Q: What is the target, and where does the binder sit?

A: It is a PLAT domain-containing protein from Umezawaea, possibly just one domain of it. A helical minibinder of 85 residues lies against a patch of strands and loops, where aromatic and aliphatic side chains are bordered by acidic ones. The structures and binding outcomes here are all predictions, with no measured affinity behind them.

Q: These are the sequences.

Target: MQRSRLAAVALGPLCAMTMTGTAAAAADSGRSAPVRVDIEPGRGIVVTPDDYWYIRGTFSFTVSVTDVGEDNDENLFAFVSVPDEIRMVGYEGERWECAAVEGGVDCSNPDLVVPGEAWPLLTITATGTGYVQDTLDVHAIADSDEWTQTGTPFVYDTSS

Starting binder: SSGALLIKVIRNILLLVKKYGKNPMGLFEDVKDIVMEAVKEGALRESALKVASTVLKDYMPDKAEEVDEAIKKIEEIVKEYEESQ

Predicted complex (target, then binder):
């Protein structure tokens, strides 16, 4: 996966030094991080000791997006990136609208939120076929126009 | 709305990065096409280019200078299109 290689490069050169704390964010308060995306496992997901998701059937997870900037924000759009072996079979969340697209699921929520508040929780139910080892990523952008994302490695394995 | 167009730019660039991997020959021509399509559909040029640059640099941090050079060239192409409208 290109993302996991880029993440390894961004963290890997100095992974032993825990370089996540040396990001310019500590030195440059002018850079906006207007939303934070959090994903949590739900039914059908076993979280392994190495913090990847192990999945064998229909599963669900939640997406929470929080306004962590200094201003109100609104009109949230999210893209849930999954490999072709995985497909959405349902979703639930107040004022969320989702649809399957190439590469995953597009979702939107028009709400306005204030600093420190989250858009309504989104629960996605998905299933798959065969075997795949990849990442599940969520990308988000709202009217503040700053892209953000989070992801988790997973294995989907229908073999018994 | 502009968010709908920008998430589409993000998605399409992510699909391109998967396709091209570490060998980005041809990648920036396809990025140009994605940005141009978004602008034709009403996205602000600066927003589409900012999102494209940010996603590309996150996924290819070792090529940040090449990304900046390509974005400048794409910006010039998009500006010329806008002036012809």
């Amino acid at each position: 996966m290109q993302r996991s290689r880029l993440a390894a490069v961004a963290l890997g050169p100095l992974c032993a030094m825990t370089m996540t704390g040396t990001a310019a964010a500590a030195a440059d308060s002018g850079r906006s991080a207007p939303v934070r995306v959090d994903i949590e496992p739900g039914r059908g997901i076993v979280v392994t000791p190495d913090d990847y998701w192990y999945i064998r059937g229909t599963f669900s997870f939640t997406v929470s997006v929080t306004d962590v900037g200094e201003d109100n924000d609104e009109n949230l759009f999210a893209f849930v990136s999954v490999p072709d072996e995985i497909r959405m079979v349902g979703y639930e969340g107040e004022r969320w609208e989702c649809a399957a697209v190439e590469g995953g699921v597009d979702c939107s929520n028009p709400d306005l939120v204030v600093p420190g508040e989250a858009w309504p929780l989104l629960t996605i139910t998905a299933t798959g076929t065969g075997y795949v080892q990849d990442t599940l990523d969520v990308h988000a952008i709202a009217d503040s126009d700053e892209w953000t994302q989070t992801g988790t490695p997973f294995v989907y394995d229908t073999s018994s | 709305s502009s968010g709908a167009l920008l998430i589409k730019v993000i998605r399409n660039i992510l699909l391109l990065v998967k396709k091209y991997g570490k060998n980005p020959m041809g990648l920036f021509e396809d990025v140009k096409d994605i940005v141009m399509e978004a602008v034709k559909e009403g996205a602000l040029r600066e927003s589409a280019l900012k999102v494209a640059s940010t996603v590309l640099k996150d996924y290819m941090p070792d090529k940040a200078e090449e990304v900046d050079e390509a974005i400048k060239k794409i910006e010039e192409i998009v500006k010329e299109y806008e002036e012809s409208q």

How do they meet?

A: Binder helix 1 lays A4, L6, I7, I10, R11, L14 and L15 over a surface that includes target F77, F79, H139 and I141. Helix 3 meets target D145, E146 and W147. This design is the first incumbent, the best so far, which each mutation is made on and compared with.

Q: What does Y59->F do in binder helix 3?

A: It is predicted to weaken binding. Tyrosine rests against target W147, whereas phenylalanine only grazes target M1. Losing the hydroxyl may change how the ring settles.

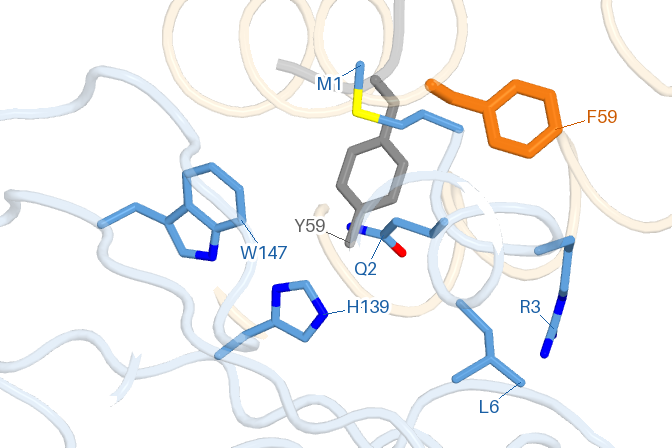
Y59->F near target M1, H139 and W147, with the old side chain gray, the new one orange and target residues blue. Only one of the repeated predictions is pictured each time, with dashes for its possible hydrogen bonds; the description keeps to bonds found in a majority of the models.

Q: And R11->Y, in helix 1?

A: Computed binding goes down sharply. Arginine lies against target F79 and V101 and forms a salt bridge with D106. With tyrosine, the complex cannot be placed reliably. A neutral, rigid ring probably cannot replace a flexible chain ending in a positive charge.

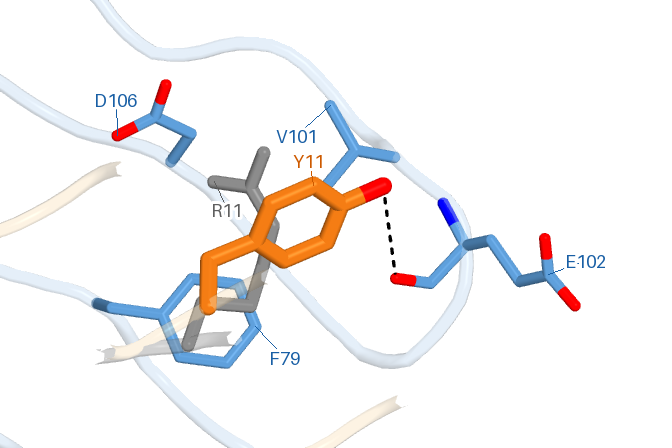
R11->Y with target F79, V101, E102 and D106.

Q: What about G3->K, near the start of that helix?

A: Predicted binding is much weaker. Glycine just brushes target F77 and I141, and lysine leaves no trustworthy arrangement of the pair. There may be too little room for a long side chain.

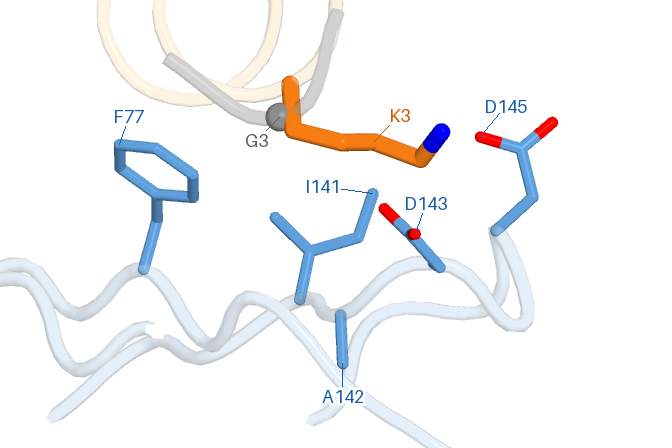
G3->K with target F77, I141, D143 and D145.

Q: How does K18->H fare, further along helix 1?

A: It is predicted to weaken binding greatly. Lysine's light contact with target S81 gives way to an equally light one between histidine and target R5, and the binder moves. Such faint contacts do not explain so large an effect.

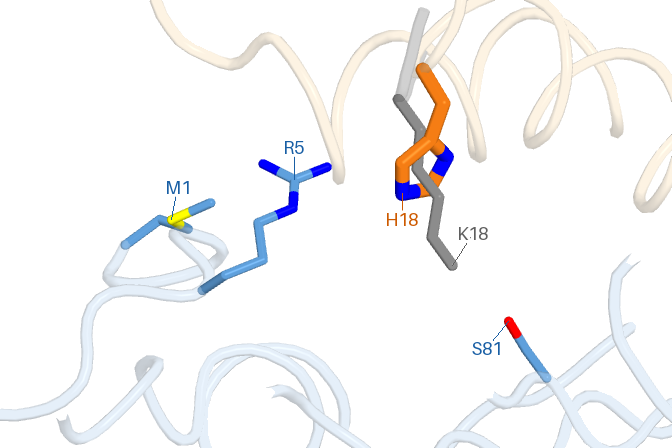
K18->H with target M1, R5 and S81.

Q: What happens with M60->K, in a binder loop?

A: Computed binding goes down. The binder repositions, but neither residue keeps a lasting contact with the target, so the cause is unclear.

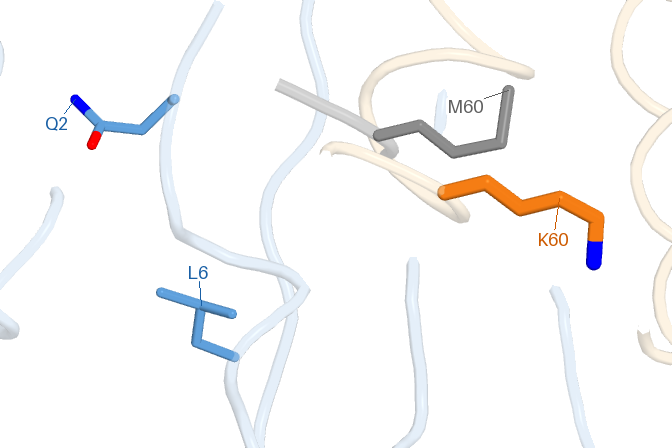
M60->K with target Q2 and L6.

Q: And the charge reversal K50->E, in helix 3?

A: Predicted binding is weaker. Lysine pairs with target E146, while glutamate finds no stable partner. The binder shifts, and its S47 loses a hydrogen bond to target D145. This acidic loop plausibly repels another negative charge.

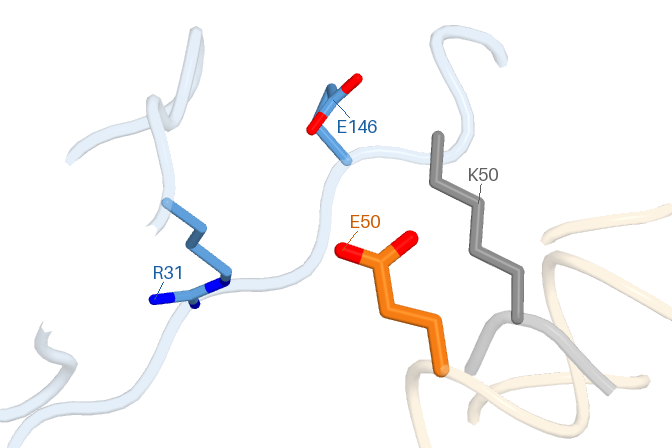
K50->E with target R31 and E146.

Q: What does the same swap do at K18->E?

A: The mutation is predicted to weaken binding. The slight touch on target S81 disappears, with nothing in its place. Both histidine and glutamate give up lysine's reliable positive charge, which may matter near an acidic target, though no salt bridge supports that idea.

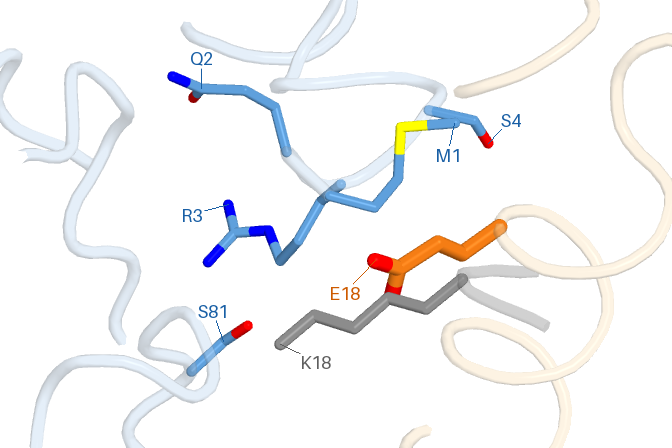
K18->E with target M1, R3 and S81.

Q: How about I10->L, in helix 1?

A: Computed binding drops. Isoleucine contacts target H139, I141 and W147, and leucine keeps H139 and W147 but loses I141. The two are the same size and branch differently, so leucine's shape may fit less well here.

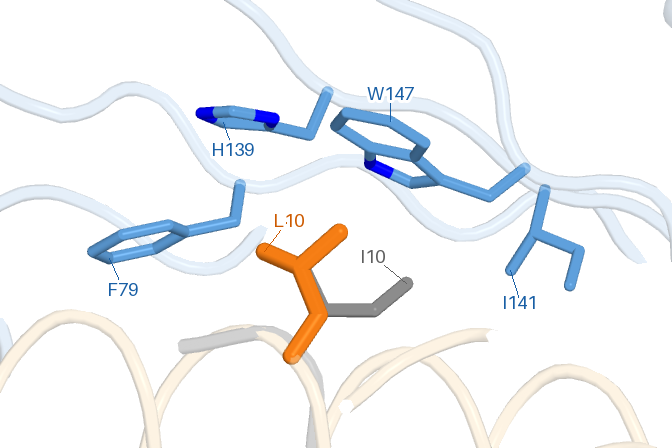
I10->L with target F79, H139, I141 and W147.

Q: What comes of L14->P, one turn along?

A: Predicted binding is far weaker. Leucine covers target F79 and H139, but the proline variant has no dependable docked position. Proline lacks the backbone hydrogen a helix needs, so it probably distorts helix 1 as well as removing that packing.

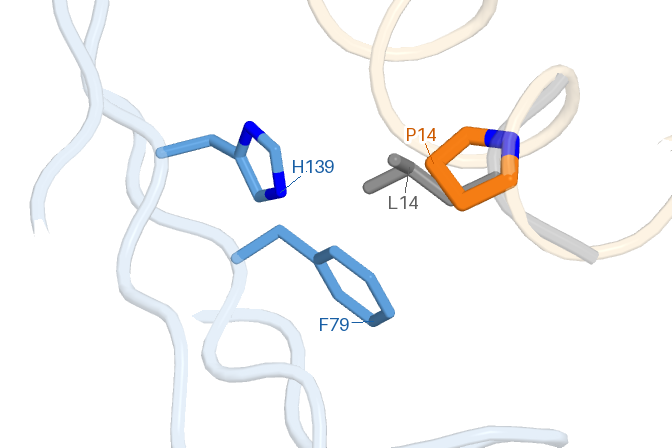
L14->P with target F79 and H139.

Q: And L14->R?

A: Computed binding falls steeply. Arginine hydrogen-bonds to target S81, forms a salt bridge with D137 and still touches H139, but it leaves F79 and the binder is displaced. The new polar contacts apparently cannot make up for leucine's nonpolar fit.

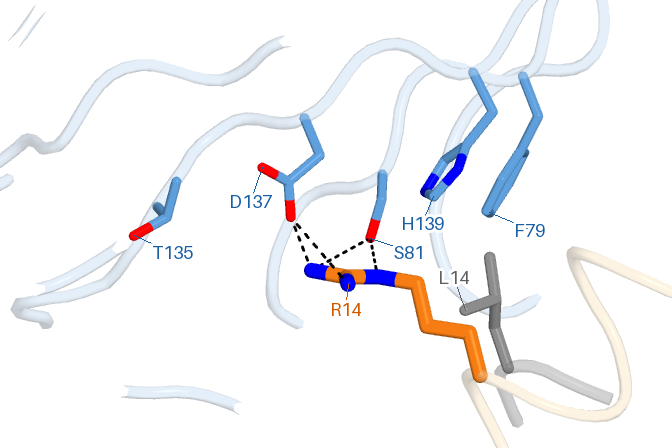
L14->R with target F79, S81, D137 and H139.

Q: What does L6->D do in binder helix 1?

A: It is predicted to weaken binding substantially. Leucine leans on target I141, whereas aspartate holds no contact, and the hydrogen bond from binder S47 to target D145 is lost. A short, charged group likely suits neither the hydrophobic neighbor nor the nearby acid.

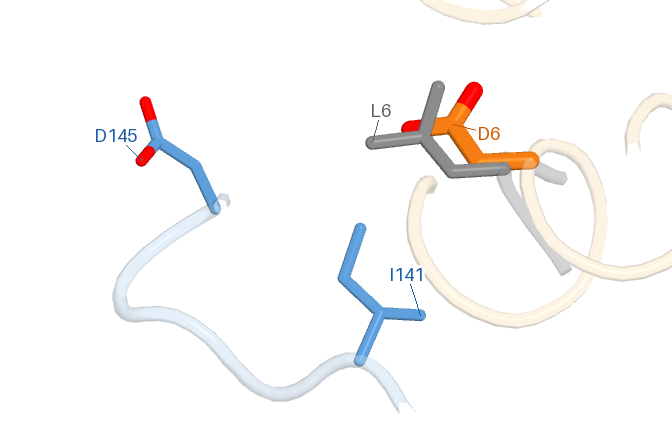
Binder L6->D with target I141 and D145.

Q: What about R11->K, which keeps the charge?

A: Predicted binding is much weaker. Lysine retains target F79 and the salt bridge to D106 but loses V101. Elsewhere, binder I7 lets go of target A78 and binder K50 of target E146, although binder K18 gains a hydrogen bond to target S81. Taken with the tyrosine result, this suggests that arginine's reach and broad tip matter along with its charge.

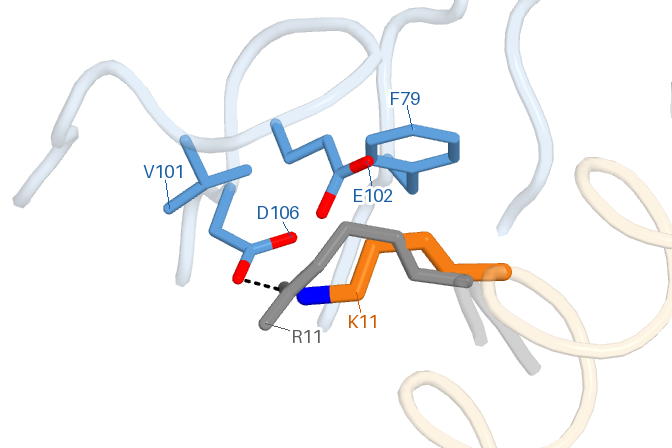
R11->K with target F79, V101, E102 and D106.

Q: How does the round with I10->G go?

A: Computed binding goes up, and this design becomes the incumbent. Glycine gives up isoleucine's packing against target H139, I141 and W147, keeping only a faint touch on W147. The binder settles differently, however: its I7 now reaches target W147, and its K50 adds a salt bridge to target D145 and lies against E146. Removing bulk may allow a seating that neither isoleucine nor leucine permits, even though glycine usually costs helix stability.

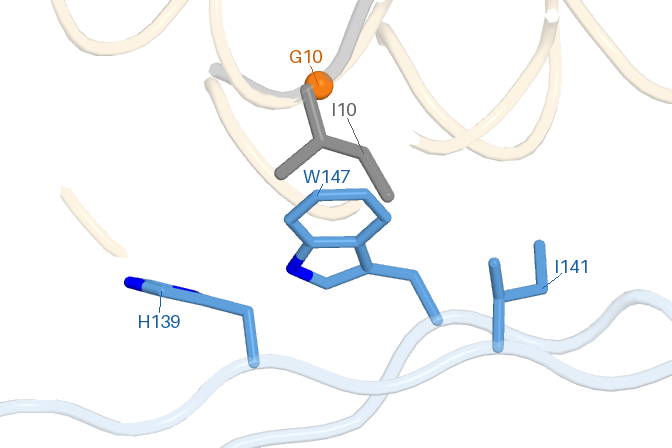
I10->G with target H139, I141 and W147.

Q: With G10 carried forward, what does L14->G do?

A: It is predicted to weaken binding. Leucine's contacts with target F79 and H139 vanish, the binder moves, and its K50 loses the salt bridge to target D145. Here the side chain seems to be a support that the interface needs.

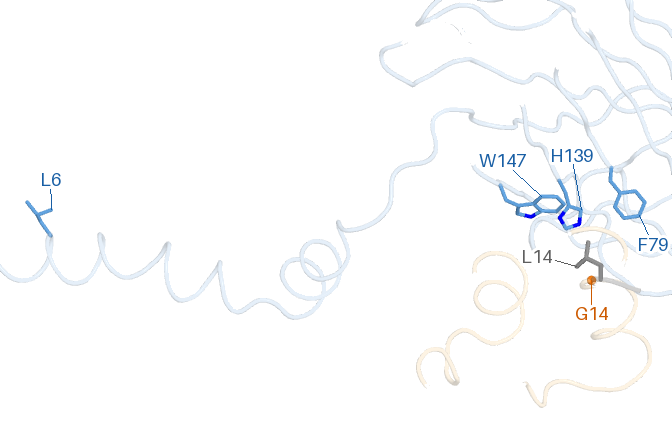
L14->G with target F79, H139 and W147.

Q: And L14->R on this incumbent?

A: Again, predicted binding is far weaker. Arginine bonds to target S81 and D137 in place of packing against F79 and H139. The binder shifts, so that its D58 touches and hydrogen-bonds to target Q149 while its K50 loses the bridge to target D145. Every replacement tried at position 14 points to the value of leucine's fit against F79.

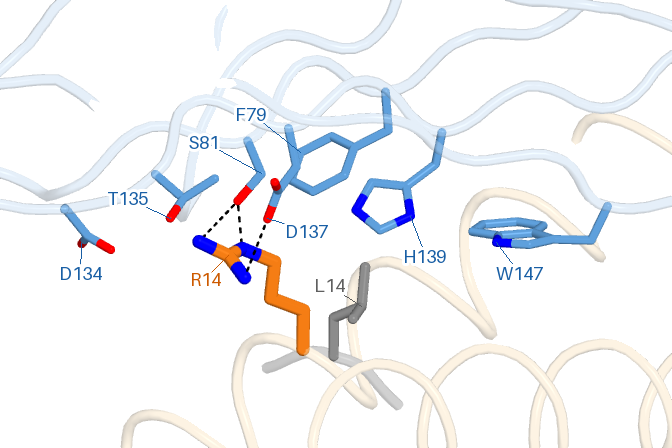
L14->R in the G10 binder, with target F79, S81, D137 and H139.

Q: What about Y59->L?

A: Predicted binding is stronger, making this the new incumbent. In the G10 design, tyrosine only skims target L6. Leucine has no persistent target contact, and the binder adjusts its position. The contacts do not explain the gain. The earlier phenylalanine was tried with I10 still present, so the two are not directly comparable.

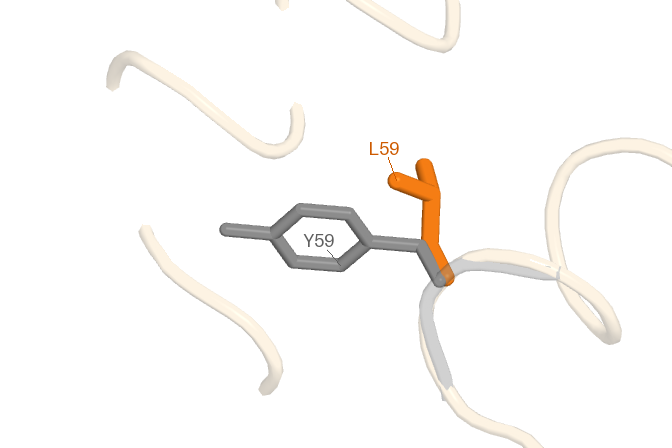
Y59->L, with the old binder laid onto the new pose and no target residue near enough to draw.

Q: Which design comes out best overall?

A: The one carrying I10->G/Y59->L. Its predicted binding is far stronger than that of the starting design, and its interface is modelled with confidence.

Final binder: SSGALLIKVGRNILLLVKKYGKNPMGLFEDVKDIVMEAVKEGALRESALKVASTVLKDLMPDKAEEVDEAIKKIEEIVKEYEESQ

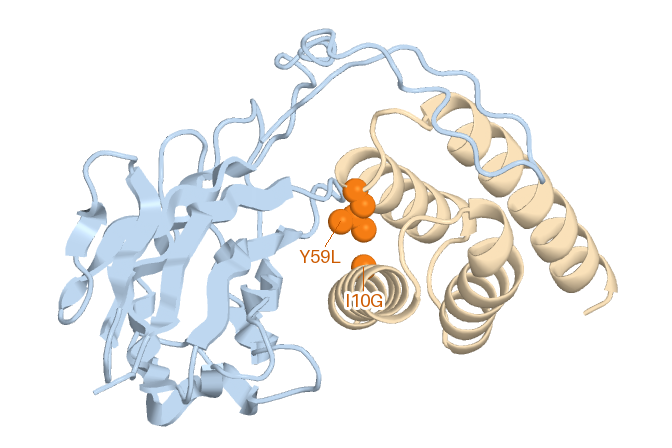
The whole final complex, with the target pale blue, the binder pale orange and the side chains changed by I10->G/Y59->L as orange spheres.

Q: So what does this target want from a binder?

A: The predictions favor a nonpolar face on helix 1, with binder A4 against target F77, binder L6 against I141, and binder L14 over F79 and H139. Binder I7 spans target F77, A78, F79, I141 and W147, though it is never varied. Position 11 favors arginine, which combines packing against target F79 and V101 with a salt bridge to D106.

On helix 3, they favor a positive K50 facing target D145 and E146. The model also has binder S47 hydrogen-bonding to target D145, and binder V51, T54 and V55 gathered around target W147.

Among the residues tried, the predictions prefer glycine at binder positions 3 and 10, lysine at 18, methionine at 60 and, alongside G10, leucine at 59. They argue against acids at 6, 18 and 50, a long side chain at 3, lysine or tyrosine at 11, and proline, glycine or arginine at 14. New polar contacts appear to be a poor trade when they cost the nonpolar packing against target F79.